# Mutations in a minibinder directed at H-NS

The target is the histone-like nucleoid-structuring protein H-NS from Rhodobacterales.

Target sequence: MAKPTKSDLKKMTYQELQQHEADLQLIKQELRHEALMATKRDVMQLIKESGFELEELGLAPEKSERKRTRAKADSAPKFRHPENPALTWSGRGPRPKWLKEALEAGKSIDDFAI

Starting binder sequence: DDDDEEELRELKKLIRILWNLMRIYEKRYKKEKKKSGDEKEIERARKFLRKIEKNYMKYKKIFRKMMKEFKQ

Backbone model:
């Protein structure tokens, strides 16, 4: 159906308008739900690409839970350069230059895992 | 409706997560750029940061629209 005009709506009875309003509310709810699902999908994709965990990004610090956040996991390097042990990477954020160069040279990231 | 409020709350939480990701990644990007790292990797990080920012602005705009409709 084409978009109803104000004139089209005026031809309806009060009870028909009530039903129409109810249908519109249901459709709006469906559209909001779809927008939420699309947002959730995009957020999860970006988090995955970043290497961060959802809990680290979305949690407000609480005394009992602060010590179990990604900060503790982030403090331990997961990868280390075999020739220079000061060159490490936690696995999060941008890849360091040394790692990118090694991957371009054909080495596997597993070769650097600690 | 209770379901509508829950959906708005969830969307607000997701937008906050995007904002936190944007802030944390920007901080690390600036740190890596200051170390005079690989220009190709710095540019990749900049493009990803821009992608995060774009998504944040998009979903913040959607949230604002929904809040106006809910509060009517």
């Amino acid at each position: 159906m084409a978009k109803p005009t104000k004139s089209d709506l005026k031809k309806m009875t009060y009870q028909e308008l009530q039903q129409h309003e109810a249908d519109l509310q249901l459709i709006k709810q469906e559209l909001r739900h779809e927008a939420l699902m699309a947002t959730k999908r995009d957020v999860m994709q970006l988090i995955k690409e970043s290497g961060f965990e959802l809990e680290e990004l979305g949690l407000a610090p609480e005394k009992s839970e602060r010590k179990r956040t990604r900060a503790k996991a982030d403090s331990a390097p997961k990868f280390r350069h075999p020739e220079n042990p000061a060159l490490t990477w936690s696995g999060r954020g941008p890849r360091p230059k040394w790692l990118k160069e090694a991957l371009e040279a054909g080495k596997s990231i597993d070769d650097f895992a600690i | 409706d209770d379901d509508d409020e829950e959906e708005l709350r969830e969307l607000k939480k997701l937008i906050r997560i995007l904002w936190n990701l944007m802030r944390i990644y920007e901080k690390r990007y600036k740190k890596e750029k200051k170390k005079s790292g690989d220009e190709k990797e710095i540019e990749r990080a900049r493009k990803f940061l821009r992608k995060i920012e774009k998504n944040y602005m998009k979903y913040k705009k959607i949230f604002r629209k929904m809040m106006k409709e809910f509060k009517q």

All structures and binding outcomes described here are predicted by computation rather than measured experimentally.

## Design 1

The binder receives two mutations, R to I at position 23 in helix 1 and M to F at position 66 in helix 2. Predicted affinity rises over the start, and this design becomes the running best. M66 rests against target R32, whereas F66 reaches both R32 and A35. Position 23 makes no lasting contact in either form. Broader packing by the aromatic ring is a plausible cause, although neither mutation is tested alone.

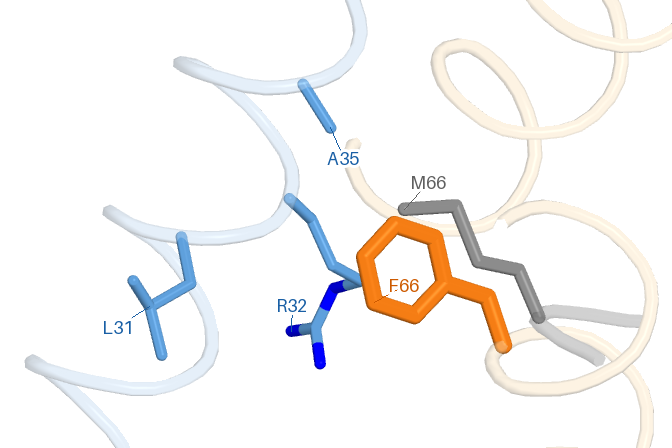
M to F at binder position 66, with the old side chain in gray, the new one in orange and target L31, R32 and A35 in blue. Each close-up shows one of several predicted models, with close polar atoms joined by dashes; the discussion ignores those that don't recur across predictions.

## Design 2

E to D at position 10 in helix 1 is paired with Y to F at position 59 in helix 2. The design is far inferior by the score and is dropped. In the running best, binder E10 lies against target L36, while binder Y59 packs with target A38, T39 and D42 and hydrogen-bonds to D42. The variant cannot be placed reliably, so its contacts are unknown. Aspartate has a shorter reach than glutamate, and phenylalanine lacks tyrosine's hydrogen-bonding hydroxyl; either loss could matter.

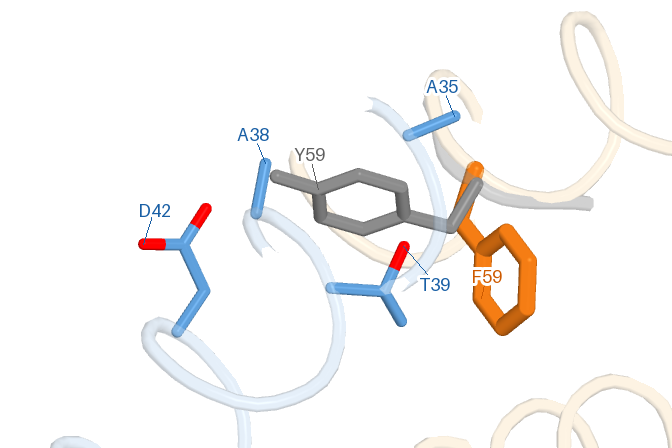
Y to F at binder position 59, overlaid on the earlier pose with target A35, A38, T39 and D42.

## Design 3

N to T at position 55 in helix 2 leaves predicted affinity essentially unchanged, and the running best stands. Both small polar side chains touch target L46, which suggests that this contact does not need the asparagine amide.

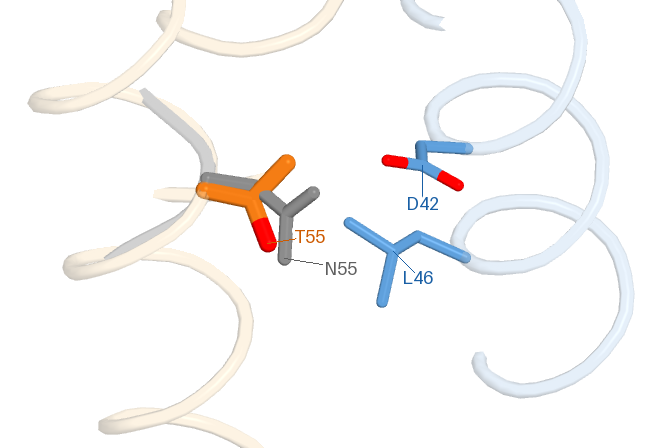
N to T at binder position 55, with target D42 and L46.

## Design 4

Helix 1 takes L to R at position 11 and I to K at position 17. Predicted affinity falls, and neither is kept. Binder L11 had packed against target T39, and binder I17 against target V43, I47 and L59. The binder now adopts a different pose, with its R11 against target F52 and its K17 lacking a stable partner. Charged side chains probably suit the original, largely nonpolar surface poorly, but their separate effects are unresolved.

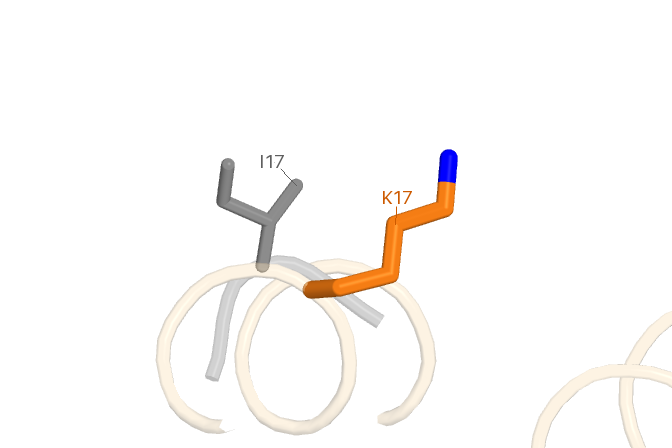
I to K at binder position 17, with no target residue near enough to draw.

## Design 5

With I to P at position 17 in helix 1, predicted affinity falls sharply, so isoleucine stays. The pose shifts, and the residue trades target V43, I47 and L59 for L54 and L57. Binder L11, L14 and L21 gain contacts with target K40, M44 and S50, respectively, while binder E7, E10 and L14 lose the hydrogen bond to target H33 and the packing with L36 and T39. Proline cannot donate a backbone hydrogen bond and may distort the helix, which would explain such widespread changes.

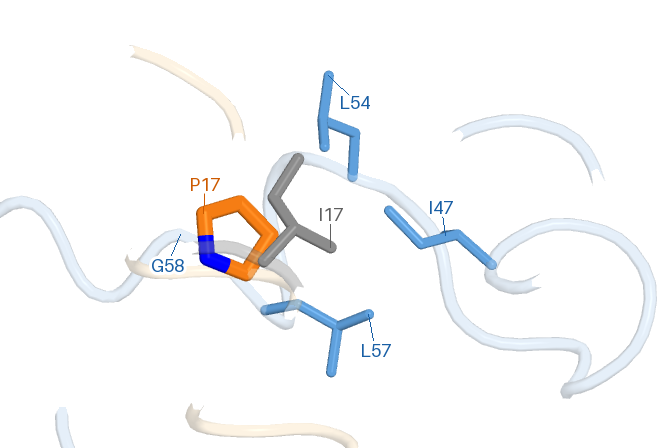
I to P at binder position 17, with target I47, L54, L57 and G58.

## Design 6

F to E at position 70, near the end of helix 2, is about level with the running best by the score and is not adopted. F70 has no persistent target contact, and E70 only grazes target R32, which binder L8 now also meets. The opposite charges may be too loosely paired to help.

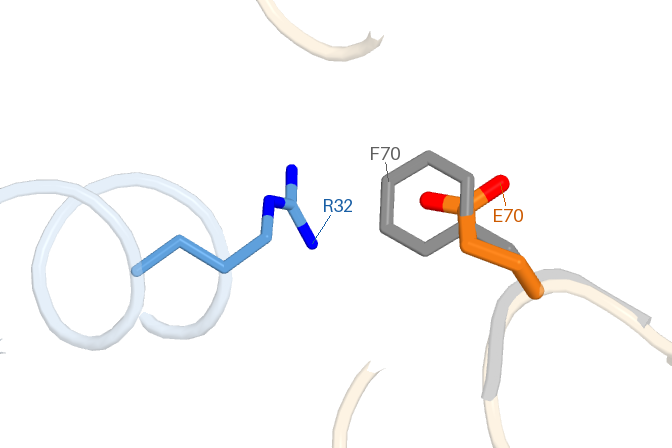
F to E at binder position 70, with target R32.

## Design 7

F to H at position 70 makes little difference to predicted affinity, and the running best is retained. Neither ring engages the target steadily, consistent with a tolerant site at the end of helix 2. Binder I24 loses its contact with target L57 at no evident cost.

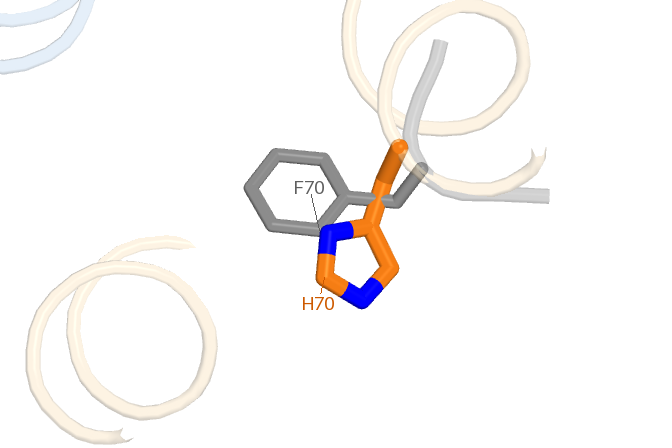
F to H at binder position 70, with no target residue within drawing range.

## Design 8

E to F at position 7 in helix 1 is superior by the score and joins the running best. E7 hydrogen-bonds to target H33 and lies against H33 and L36; in a shifted pose, F7 covers target R32, A35 and L36. Binder K58 gains a salt bridge to target D42, while binder Y59 and F66 lose their packing with target A38 and R32, respectively. The ring likely suits the nonpolar patch formed by alanine, leucine and the arginine's aliphatic stem, though the shift may also contribute.

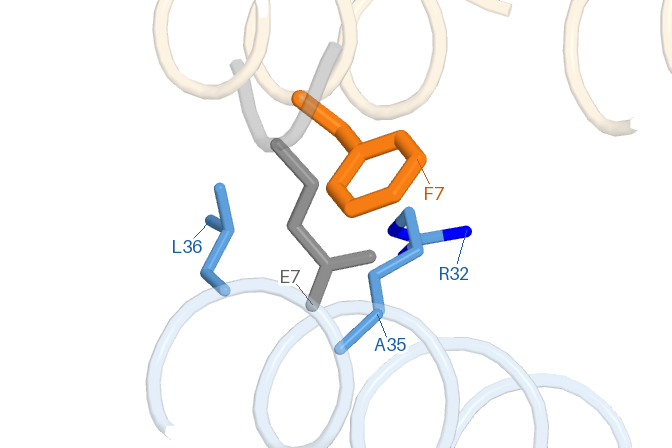
E to F at binder position 7, with target R32, A35 and L36.

## Design 9

After D to G at position 3, at the start of helix 1, predicted affinity holds roughly steady, and the mutation is set aside. The salt bridge from D3 to target R32 gives way to a glancing contact. As the pose shifts, binder I17 gains target I47, binder L11 loses target L36, and binder R28 loses its hydrogen bond to the target S50 backbone. The salt bridge appears dispensable, perhaps offset by this rearrangement.

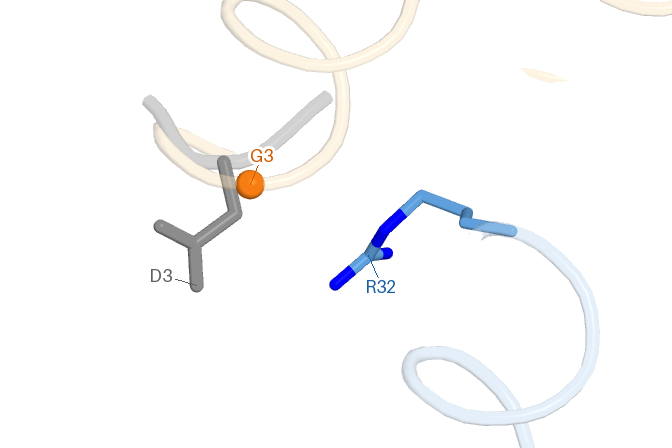
D to G at binder position 3, with target R32.

## Design 10

This design combines I to M at position 24 and K to R at position 31, both in helix 1, with K to R at position 51 in helix 2. Predicted affinity rises, and all three are carried forward. M24 keeps isoleucine's contacts with target F52 and L57 and adds E56. Position 31 still lacks a steady partner, and R51 preserves the packing with target L46 and the salt bridge to E49. Binder I17 and Y25 also pick up target L54 and S50, respectively. The longer, flexible methionine may fit this patch better, but its contribution is not isolated.

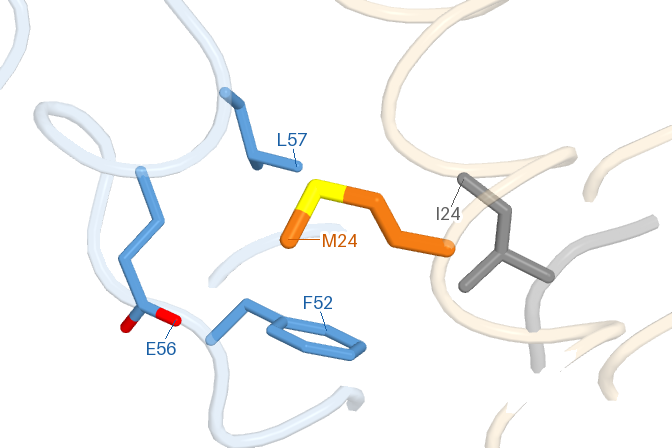
I to M at binder position 24, with target F52, E56 and L57.

## Design 11

D to R at position 3 in helix 1 accompanies F to I at position 70 in helix 2. The pair is superior by the score, giving a new running best. D3 only brushes target R32 at this stage, whereas R3 hydrogen-bonds to target Q25, despite bringing its positive charge near R32. Position 70 makes no lasting contact either way. Arginine's reach to Q25 may outweigh the repulsion, though the gain can be assigned only to the pair.

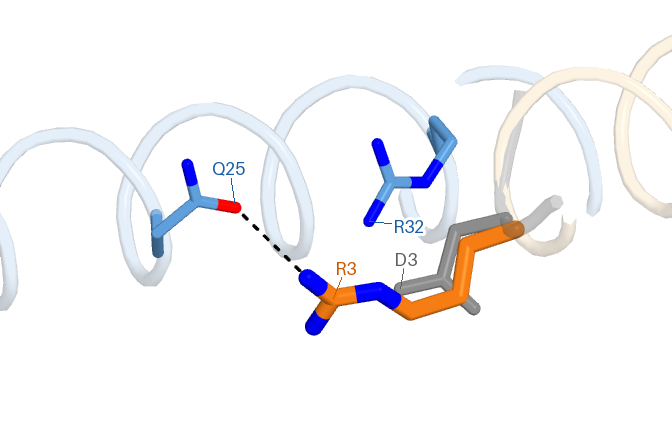
D to R at binder position 3, with target Q25 and R32.

## Design 12

E to D at position 69 in helix 2 has no appreciable effect on predicted affinity and is not kept. The pose shifts, but neither acid has a stable target partner, so side-chain length probably matters little here.

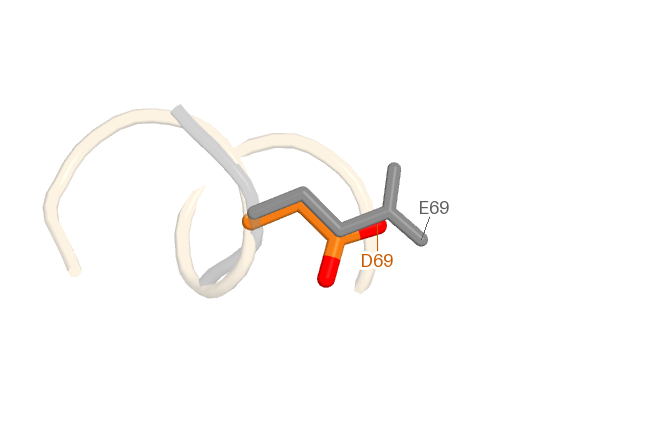
E to D at binder position 69, with no target residue close enough to show.

## Design 13

The mutations are K to R at position 27 in helix 1 and F to L at position 48 in helix 2. By the score, the design is comparable to the running best, which stays. Position 27 has no steady contact in either form. L48 retains phenylalanine's contacts with target E49 and S50 but loses L46, against which binder R51 and I52 now pack. These neighbors may compensate for the smaller hydrophobic side chain.

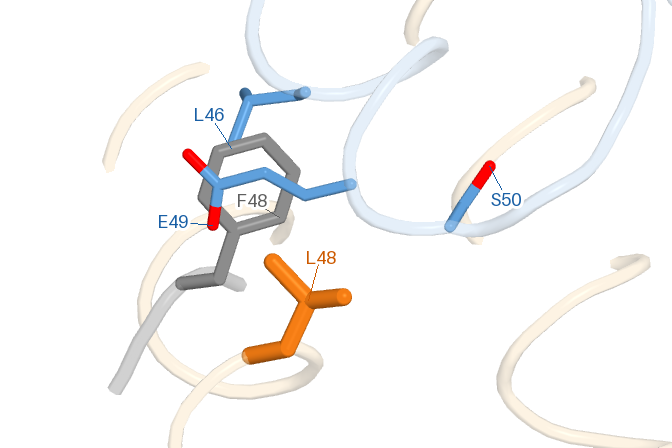
F to L at binder position 48, with target L46, E49 and S50.

## Design 14

Helix 2 receives K to Y at position 58 and F to W at position 66. Predicted affinity barely moves, and neither is adopted. K58 has a marginal contact with target D42, and Y58 has none that persists. W66 extends from target A35 to L31 and R32, while binder Y59 loses its packing with target A38. The larger ring covers more surface, but any benefit may be canceled by the losses.

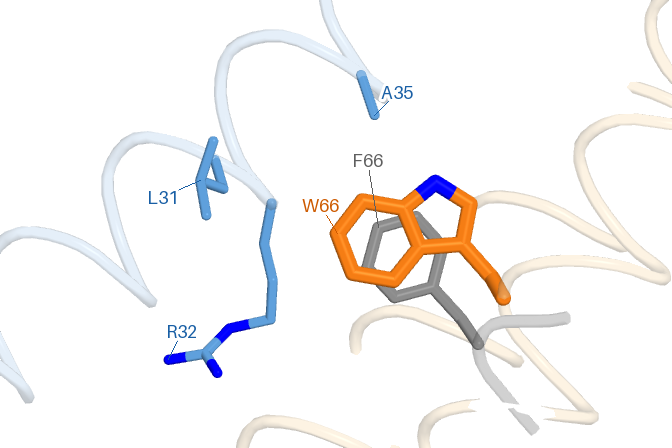
F to W at binder position 66, with target L31, R32 and A35.

## Design 15

E to D at position 26 in helix 1 comes with F to R at position 48 in helix 2. The result is inferior by the score and is discarded. Position 26 has no stable contact before or after, but R48 gives up phenylalanine's packing with target L46, E49 and S50. In the shifted pose, binder R51 and I52 meet target L46, binder I17 exchanges target L54 for I47, and binder L21 and Y25 lose target I47 and F52, respectively. Loss of hydrophobic packing at position 48 is the likelier cause, although aspartate could also weaken helix 1.

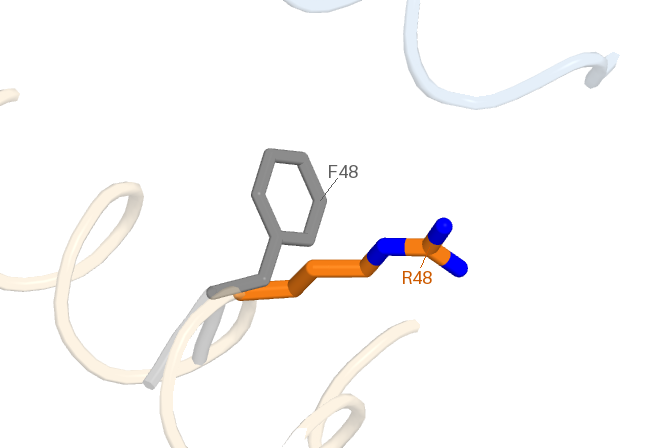
F to R at binder position 48, with no target residue near enough to draw.

## Design 16

K to R at position 27 in helix 1 and E to D at position 69 in helix 2 together leave predicted affinity about the same, and the running best stands. Unlike K27, R27 forms a salt bridge with target D74, while position 69 remains without a steady partner. The bridge lies outside the main binding site and may be too exposed to add much.

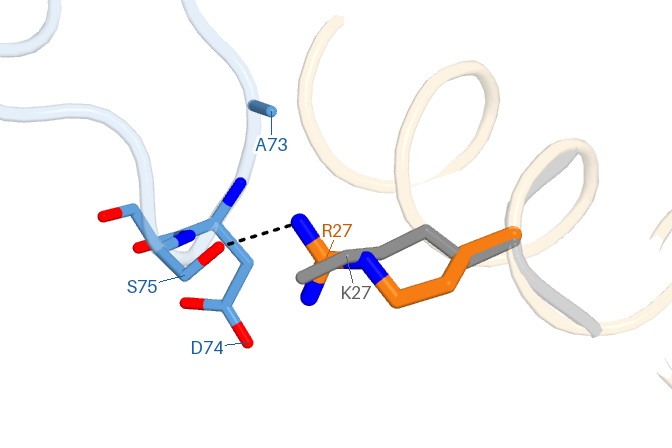
K to R at binder position 27, with target A73, D74 and S75.

## Overall best and what the predictions favor

Design 11 is the overall best, far superior to the start by the score, and its interface is predicted with confidence. It accumulates the mutations of designs 1, 8, 10 and 11.

Final binder sequence: DDRDEEFLRELKKLIRILWNLMIMYEKRYKREKKKSGDEKEIERARKFLRRIEKNYMKYKKIFRKFMKEIKQ

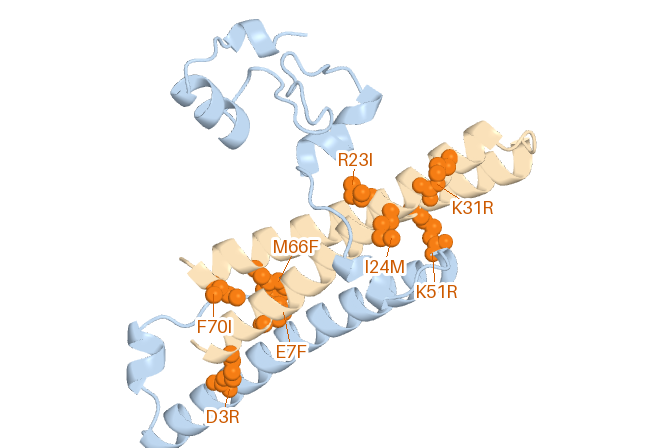
The final complex, with the target in pale blue, the binder in pale orange and side chains that differ from the start as orange spheres.

The predictions favor a hydrophobic stripe along binder helix 1, where F7, L11, L14, I17, L18, L21, M24 and Y25 cover the target from R32 to L57. An aromatic ring at position 7 has the clearest support, being the only gain from a lone mutation. Helix 2 adds packing through F48, Y59 and F66. Leucine at 48 and tryptophan at 66 are tolerated in the combinations tried, as is threonine at 55.

Polar contacts border this core. Binder D4 and R51 form salt bridges with target R32 and E49, and binder R3, R28 and Y59 hydrogen-bond to target Q25, the S50 backbone and D42, respectively. Substitutions made alone at binder positions 69 and 70 offer little.

The predictions argue against proline at position 17 and, on the less certain evidence of paired mutations, against positive charges at 11, 17 and 48, or shortening E10 while removing the Y59 hydroxyl. They favor intact helices that present a continuous nonpolar face, with polar side chains along its edges.